Target, a DUF427 domain-containing protein: MSTGHRITIEQGTEHVRVVRDGQTIAESHSPLLLRETGCPVRYYLPPEDVRTELLTPSDTSTHCPFKGDASYWSLAGAPDLVWAYPTPKAEVAQVKDHFCFYDTEVVAA

Starting binder, a 113-residue nanobody (VHH): DVQLQASGGGSVQAGGSLRLSCVASQNISDFALMGWYRQVPGSQRERVALIGKSSTDYAGSVEGRFTISRDNAKNSIYLQMNNLKPEDSAVYYCRAMNQYDYWGQGTQVTVSS

Computed backbone of the complex, before any changes:
């Protein structure tokens, strides 16, 4: 990380849920919380907390100079809602194979 | 830094149509996903329509009435809104997504009964 760009990752205990059209896609009490300069907090979910049978691999890939190359998955009929870093850069190695969703809900206790 | 400029909002009678445009400051092929969200005061922004590399997605409340499209040459996405209802009244926001989130400033849509 250089020139004021900062990434921190912490093991969370927040209860988070991803719900789409009334269906729970993922639910976790063990999200990794990734905080990054200029970004909202992101919840990276362990693969065991995600209904991966509902995900379809996508050809979409993006590059982050700080995290590496993201791979994307789609939900039936919904494009590229989910990403992960299969080979993350060393500074963010903790997020390897954790799934991150747009529009993740933090469930009130 | 990415800038998104949304336009095309306005006032129409129920049953009418509007077309929203969103112009990006860079090639829209750089994003995994783009789309439209809407918000009424006091509520969270809600998904309206998304467009990815090869597919589209619509909220159930707008399916069949709204169509999202993309023009890479103009760095733009569009939302064609037909058969508008009063409950479609909101500020509509363009969103562009890779692992980062970018939002436009919004454009007001008002549908009177």
């Amino acid at each position: 990380m250089s020139t004021g760009h900062r990434i921190t990752i912490e093991q969370g205990t927040e209860h988070v849920r991803v719900v789409r059209d009334g269906q729970t896609i993922a639910e976790s009490h063990s999200p990794l919380l990734l905080r990054e300069t200029g970004c909202p907090v992101r919840y990276y979910l362990p693969p065991e907390d995600v209904r991966t049978e509902l995900l379809t691999p996508s050809d979409t890939s993006t590059h982050c100079p700080f995290k590496g190359d993201a791979s994307y998955w789609s939900l039936a009929g919904a494009p590229d809602l989910v990403w992960a870093y299969p080979t993350p850069k060393a500074e963010v190695a903790q997020v390897k194979d954790h799934f991150c969703f747009y529009d993740t809900e933090v469930v009130a206790a | 830094d990415v800038q998104l400029q949304a336009s095309g909002g306005g006032s129409v009678q129920a049953g009418g149509s509007l077309r929203l445009s969103c112009v990006a400051s860079q090639n829209i092929s750089d994003f995994a996903l783009m789309g439209w969200y809407r918000q009424v005061p006091g509520s969270q922004r809600e998904r309206v329509a998304l467009i990815g590399k090869s597919s589209t997605d619509y909220a159930g409340s707008v399916e069949g009435r709204f169509t999202i499209s993309r023009d890479n040459a103009k760095n733009s996405i569009y939302l064609q809104m037909n058969n508008l209802k009063p409950e479609d009244s909101a500020v509509y926001y363009c969103r562009a997504m890779n692992q980062y989130d970018y939002w436009g400033q919004g454009t007001q849509v008002t549908v009177s009964s």

The site spans strands and loops of the target. It includes an acidic loop carrying P79 and D80, the neighbors Y102 and D103, a stretch from E36 to R42, and the charged pair R20 and D21. The starting binder sets CDR2 beside target P79 and CDR3 along the E36 to R42 stretch, while CDR1 and CDR3 both reach target Y102. Its framework contacts target D21 and D103. Positions are numbered sequentially along each chain, not by an antibody scheme.

Every structure and binding outcome here is a computational prediction, and none is measured. Each variant is made from the current lead, initially the starting binder, and compared with it.

## Variant 1: positions 55 and 95

The mutations are S to T at position 55, in CDR2, and R to H at position 95, in CDR3. Binder S55 rests on target P79, and binder R95 forms a salt bridge with target D103 while lying near the like charge of target R42. Relative to the current lead, predicted binding deteriorates, and no reliable pose emerges. Histidine is shorter than arginine and mostly neutral, so it may give up the salt bridge, but the two mutations cannot be separated.

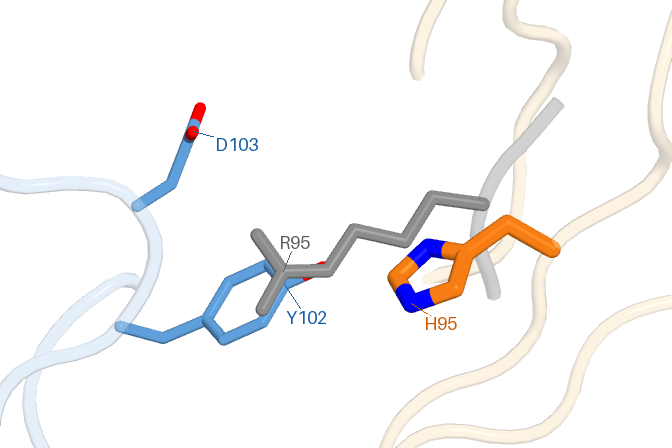
R to H at position 95 near target Y102 and D103, with the old side chain in gray, the new one in orange and target residues in blue. The close-ups each come from a single predicted structure, whose polar contacts are dashed; the discussion ignores those that don't recur across predictions.

## Variant 2: positions 52 and 101

Next come G to E at position 52, in CDR2, and D to Y at position 101, in CDR3. The glycine grazes target P79, and the aspartate pairs with target R42. Together the mutations are predicted to hurt binding, and the binder's placement becomes uncertain. Glutamate brings negative charge toward an acidic loop, while tyrosine removes a salt bridge. Either could be responsible.

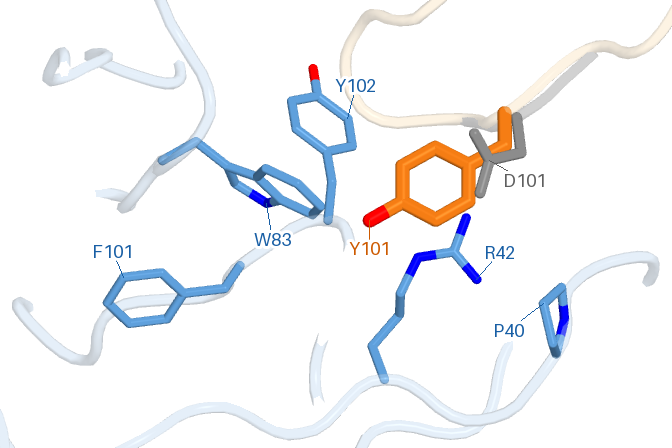
D to Y at position 101, with target P40, R42, W83, F101 and Y102.

## Variant 3: position 52

Here G to T at position 52 is the only mutation, replacing the glycine at the edge of target P79. With it, the binder likely ranks below the current lead in binding. There is no dependable pose to explain why, though a branched side chain may be hard to accommodate in CDR2 as it sits in this lead.

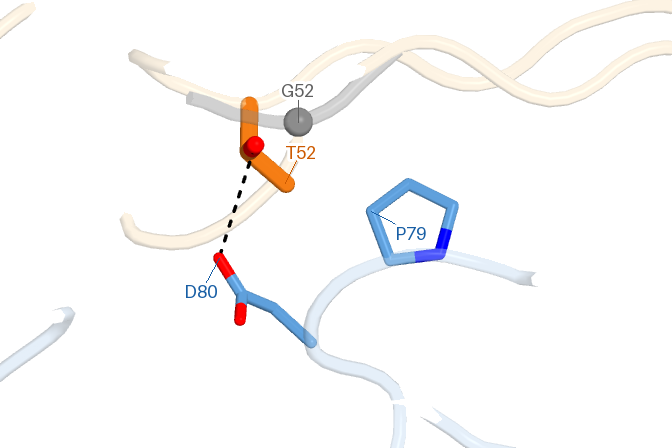
G to T at position 52, with target P79 and D80.

## Variant 4: positions 52 and 98

This variant combines G to R at position 52 with N to S at position 98, in CDR3. The glycine skims target P79, and the asparagine lightly touches target T62, Y72 and Y102. If both go ahead, the current lead is expected to be much the better binder. The complex cannot be modeled with confidence. Arginine might suit an acidic loop in charge yet be too long for the space, although the serine could also be at fault.

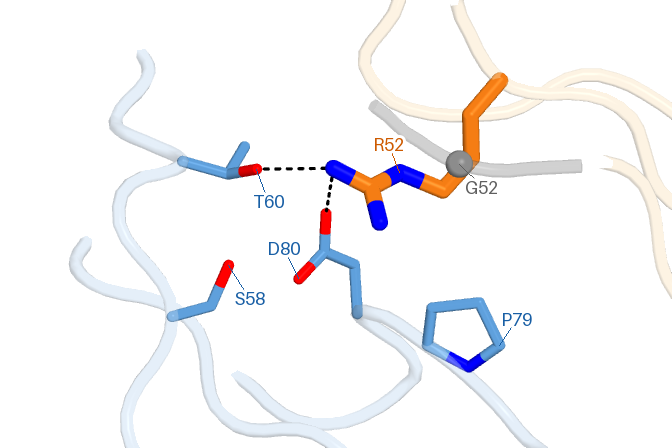
G to R at position 52, with target S58, T60, P79 and D80.

## Variant 5: position 51

The mutation is I to K at position 51, a CDR2 residue with no consistent target contact. Modeling suggests that it has little effect on recognition of the target. The lysine only brushes target P79 and forms no salt bridge, so it is probably too peripheral to matter. The lead is unchanged.

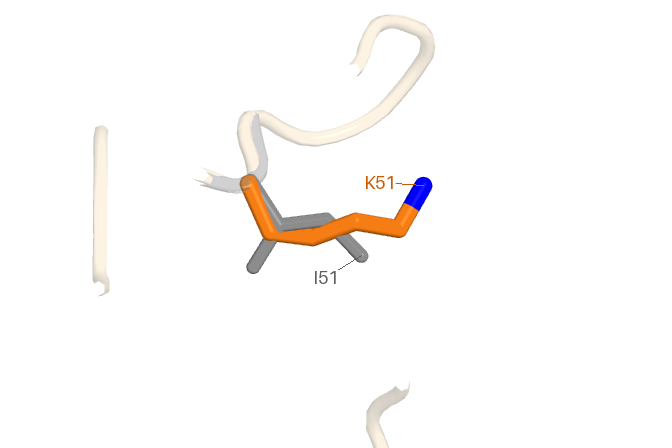
I to K at position 51, with no target residue close enough to be drawn.

## Variant 6: position 55

S to R at position 55 replaces the serine lying against target P79. Relative to the current lead, the result is a roughly equivalent binder in the prediction. Arginine leans on the same proline and finds no acidic partner. The position seems to have room for a long, flexible side chain without rewarding it, and the mutation is not kept.

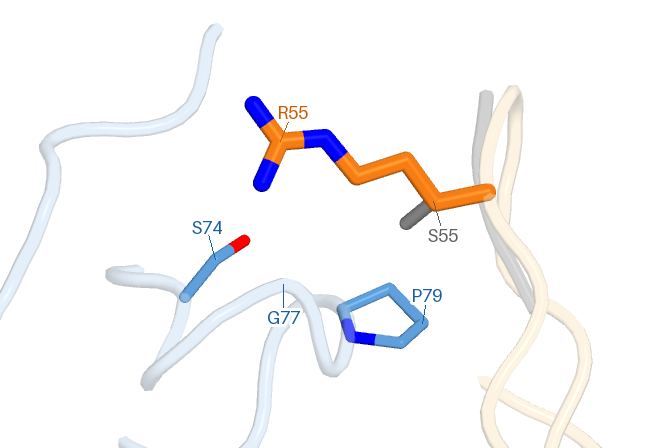
S to R at position 55, with target S74, G77 and P79.

## Variant 7: positions 55 and 97

The mutations are S to Y at position 55 and M to I at position 97, in CDR3. The serine contacts target P79, and the methionine lies against target Y102. Computed binding falls below that of the current lead, with no trustworthy pose. A rigid ring may fit less easily at 55 than arginine does, or branched isoleucine may follow the target's tyrosine less well than flexible methionine.

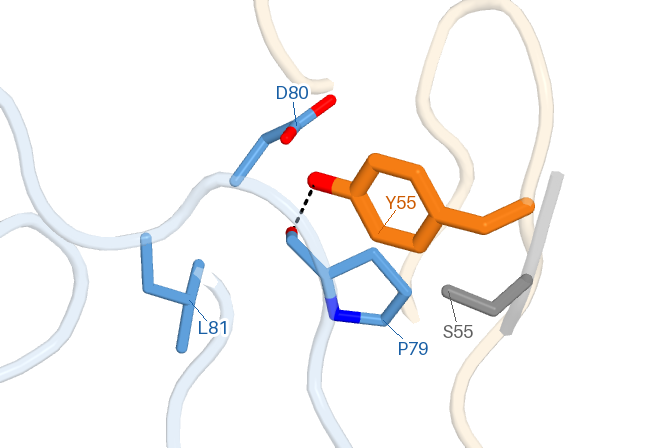
S to Y at position 55, with target P79, D80 and L81.

## Variant 8: position 95

Consider R to D at position 95, which reverses the charge of the residue paired with target D103 and close to target R42. It is predicted to hurt binding, and the binder finds no well-defined placement. Aspartate probably turns attraction to D103 into repulsion, outweighing any relief near R42. This fits the poorer result with histidine in variant 1, where the positive charge is also largely lost.

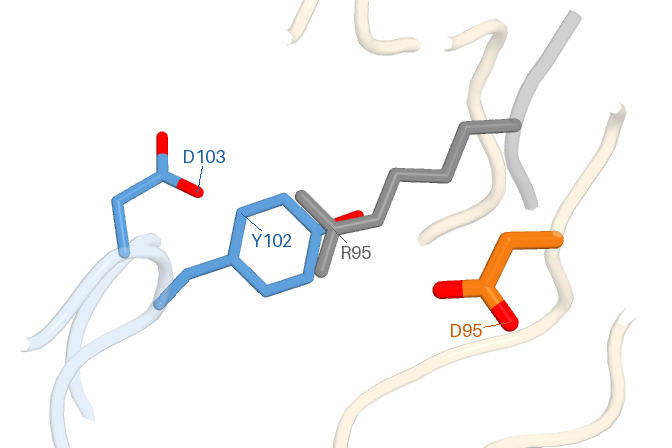
R to D at position 95, with target Y102 and D103.

## Variant 9: positions 56 and 100

This variant pairs T to K at position 56, in CDR2, with Y to W at position 100, in CDR3. The threonine grazes target G77 and P79. The tyrosine hydrogen-bonds to target E36 and lies against E36 and C39. With both mutations, the binder likely ranks alongside the current lead in binding, and neither is kept. Lysine makes the same light contacts, while tryptophan holds on to C39 but loses E36. The E36 hydrogen bond therefore looks dispensable, unless the lysine compensates.

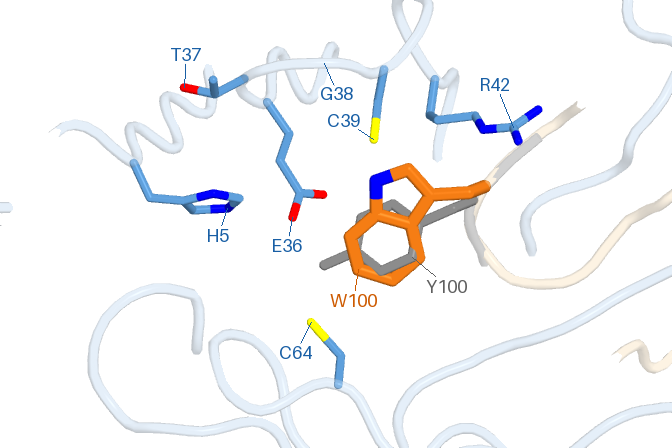
Y to W at position 100, with target H5, E36, T37, G38, C39, R42 and C64.

## Variant 10: positions 52 and 56

Both mutations are in CDR2: G to Q at position 52 and T to D at position 56. The original residues sit at the fringe of target P79, with the threonine also near target G77. If the pair goes ahead, the current lead is expected to remain the better binder. The pose is unresolved. Glutamine may crowd the interface, or aspartate may be unwelcome beside the loop bearing target D80.

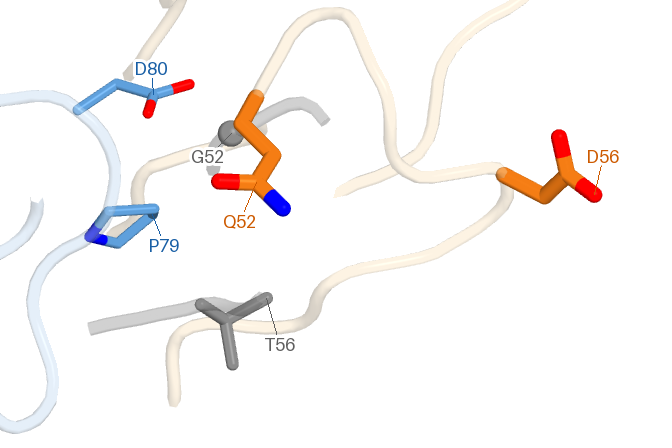
G to Q at position 52 and T to D at position 56, with target P79 and D80.

## Variant 11: position 55

S to G at position 55 removes the side chain resting on target P79. Modeling suggests that this enhances recognition of the target, and the variant becomes the current lead.

Glycine itself hardly meets the proline, but its neighbors engage. Binder K53 gains a backbone hydrogen bond to target D80, and binder S54 a hydrogen bond to target S74. Farther away, binder R47 gains a salt bridge with target D103, while binder R95 loses both that pairing and its unfavorable closeness to target R42. Glycine's backbone freedom probably lets CDR2 settle differently, which serine and arginine would not allow as readily.

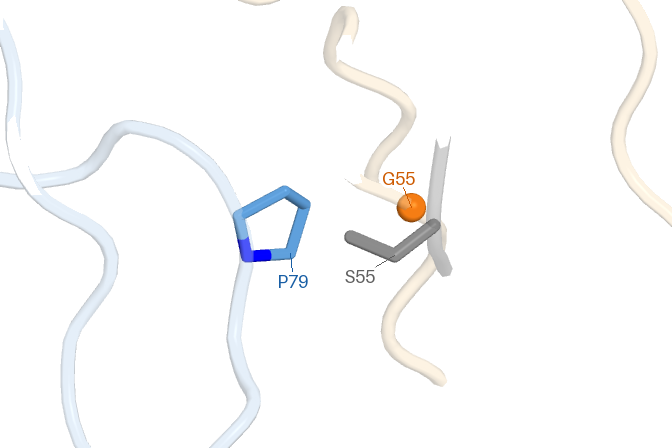
S to G at position 55, with target P79.

## Variant 12: positions 52 and 100

The mutations are G to L at position 52 and Y to F at position 100. In the new lead, the glycine skims target P79 and D80, while the tyrosine contacts target H5, E36 and C39 and hydrogen-bonds to E36. Relative to that lead, the variant is a far poorer predicted binder, with no credible pose. Phenylalanine cannot make the hydrogen bond, but variant 9 loses it at no evident cost. Suspicion thus leans toward a bulky, nonpolar leucine beside D80, though it is not tested alone.

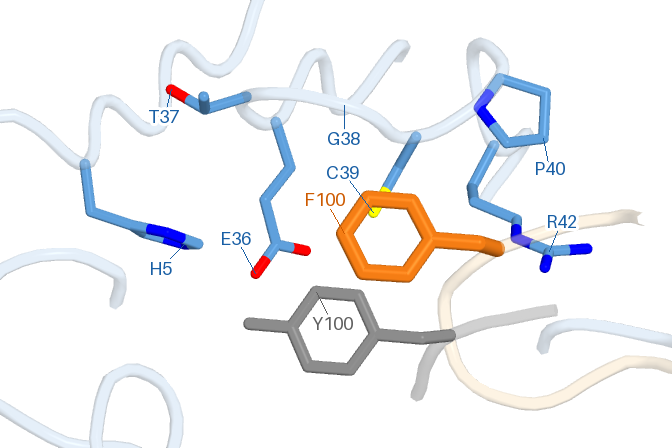
Y to F at position 100, with target H5, E36, T37, G38, C39, P40 and R42.

## Variant 13: position 33

L to I at position 33 reshapes a CDR1 side chain that lies against target P79 and Y102. Predicted binding stays about level with the current lead. Isoleucine keeps Y102 and trades P79 for target D80 and L81, while binder Y100 loses its hold on target E36. One hydrophobic fit appears to replace another of similar worth, and the lead keeps its leucine.

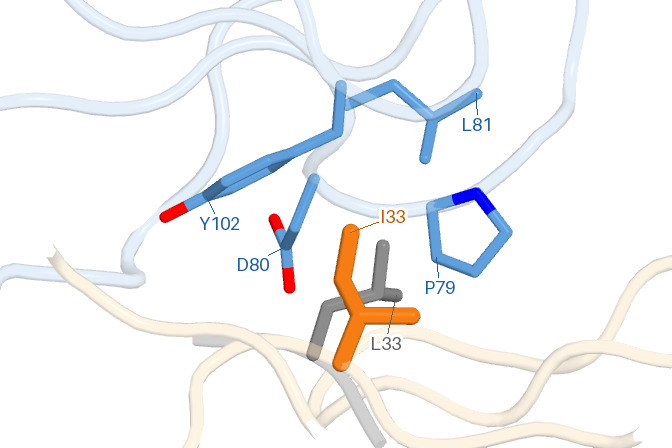
L to I at position 33, with target P79, D80, L81 and Y102.

## Variant 14: position 54

Now take S to W at position 54, in CDR2, where the serine hydrogen-bonds to target S74 and D80. The mutation is predicted to hurt binding. Tryptophan lies against target D59 and makes neither bond. Binder K53 also loses its backbone bond to D80, and binder R95 replaces R47 as the partner of target D103, again coming close to target R42. A large ring seems to undo much of the arrangement gained with glycine at 55.

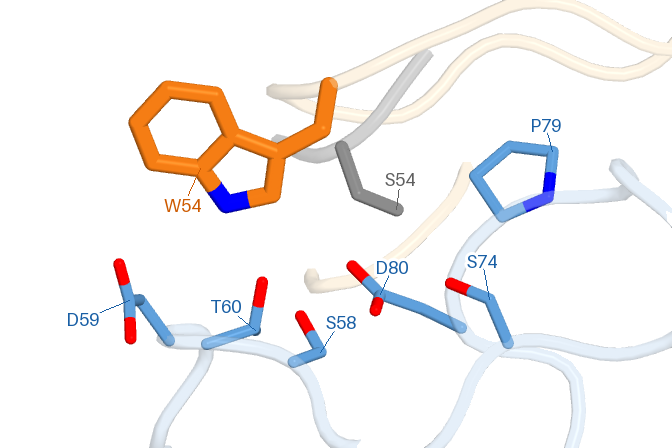
S to W at position 54, with target S58, D59, T60, S74, P79 and D80.

## Variant 15: positions 33 and 52

This variant combines L to I at position 33 with G to T at position 52. The leucine contacts target P79 and Y102, and the glycine lies at the edge of target P79 and D80. With both mutations, the binder likely ranks far above the current lead in binding, and it becomes the new lead.

Isoleucine settles against target L81 and Y102. Threonine lies against P79 and D80 and hydrogen-bonds to D80, so it suits both the proline ring and the carboxylate. Binder S54 exchanges its bond to target S74 for bonds to target S58 and T60, and binder A32 reaches Y102. The backbone bond from binder K53 to D80 is lost, as is the contact between binder Y100 and target H5.

Isoleucine alone is neutral in variant 13, so threonine makes the difference here, yet it is unfavorable alone in variant 3. It probably needs the room or flexibility supplied by binder I33, G55 or both.

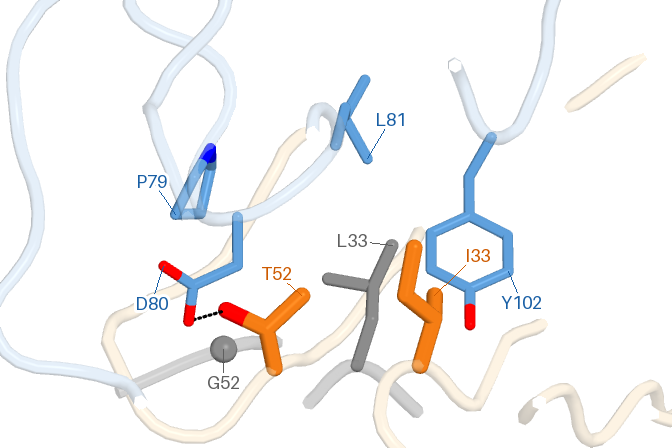
L to I at position 33 and G to T at position 52, with target P79, D80, L81 and Y102.

## Variant 16: position 101

The mutation is D to W at position 101, where the aspartate now rests against target P40. If it goes ahead, the current lead is expected to be by far the better binder. No convincing pose is found. Tryptophan may be too large for the space beside P40, and it removes a negative charge near target R42. Tyrosine here also belongs to a poorer design, in variant 2.

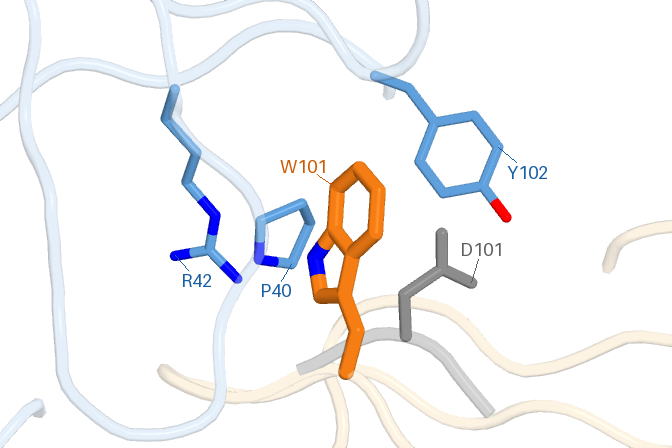
D to W at position 101, with target P40, R42 and Y102.

## The final design

Variant 15 is the best design overall. It carries L to I at position 33, G to T at position 52 and S to G at position 55. Its modeled interface is confident, and its predicted binding is far better than that of the starting binder.

Final sequence: DVQLQASGGGSVQAGGSLRLSCVASQNISDFAIMGWYRQVPGSQRERVALITKSGTDYAGSVEGRFTISRDNAKNSIYLQMNNLKPEDSAVYYCRAMNQYDYWGQGTQVTVSS

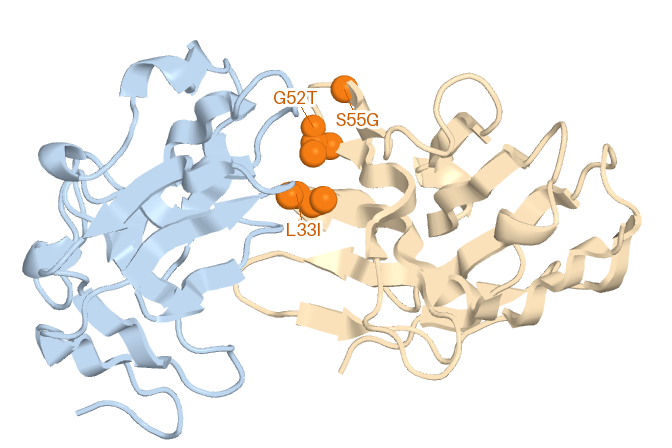
The whole final complex, with the target in pale blue, the binder in pale orange and the side chains that differ from the start as orange spheres.

## What the predictions favor at this site

The predictions favor a compact CDR2 with small hydroxyl side chains against the target's P79 and D80 loop. Binder T52 and S54 both hydrogen-bond to D80, and S54 also bonds to target S58 and T60. Glycine is preferred at 55, and threonine at 52 helps only in the design that also has G55 and I33.

Target Y102 takes hydrophobic contact from binder A32, I33 and M97, with I33 also covering target L81. In the framework, binder R47 pairs with target D21 and D103, and binder Y37 and L50 also meet D103. Binder D57, in CDR2, supplies an acid for target R20. In CDR3, binder N98 and Q99 make backbone hydrogen bonds with target R42, an aromatic ring at 100 lies against target C39, and the small acidic D101 sits by target P40.

The predictions argue against tryptophan at 54 or 101 and, as tested on the starting binder, an acid at 95. Longer side chains at 52 also look risky, although each is tried only with a second mutation. Added positive charge at 51 or 55 brings no predicted gain, nor does lysine at 56 alongside tryptophan at 100. Around the target's acidic loop, close fit and well-placed hydrogen bonds appear to count for more than charge.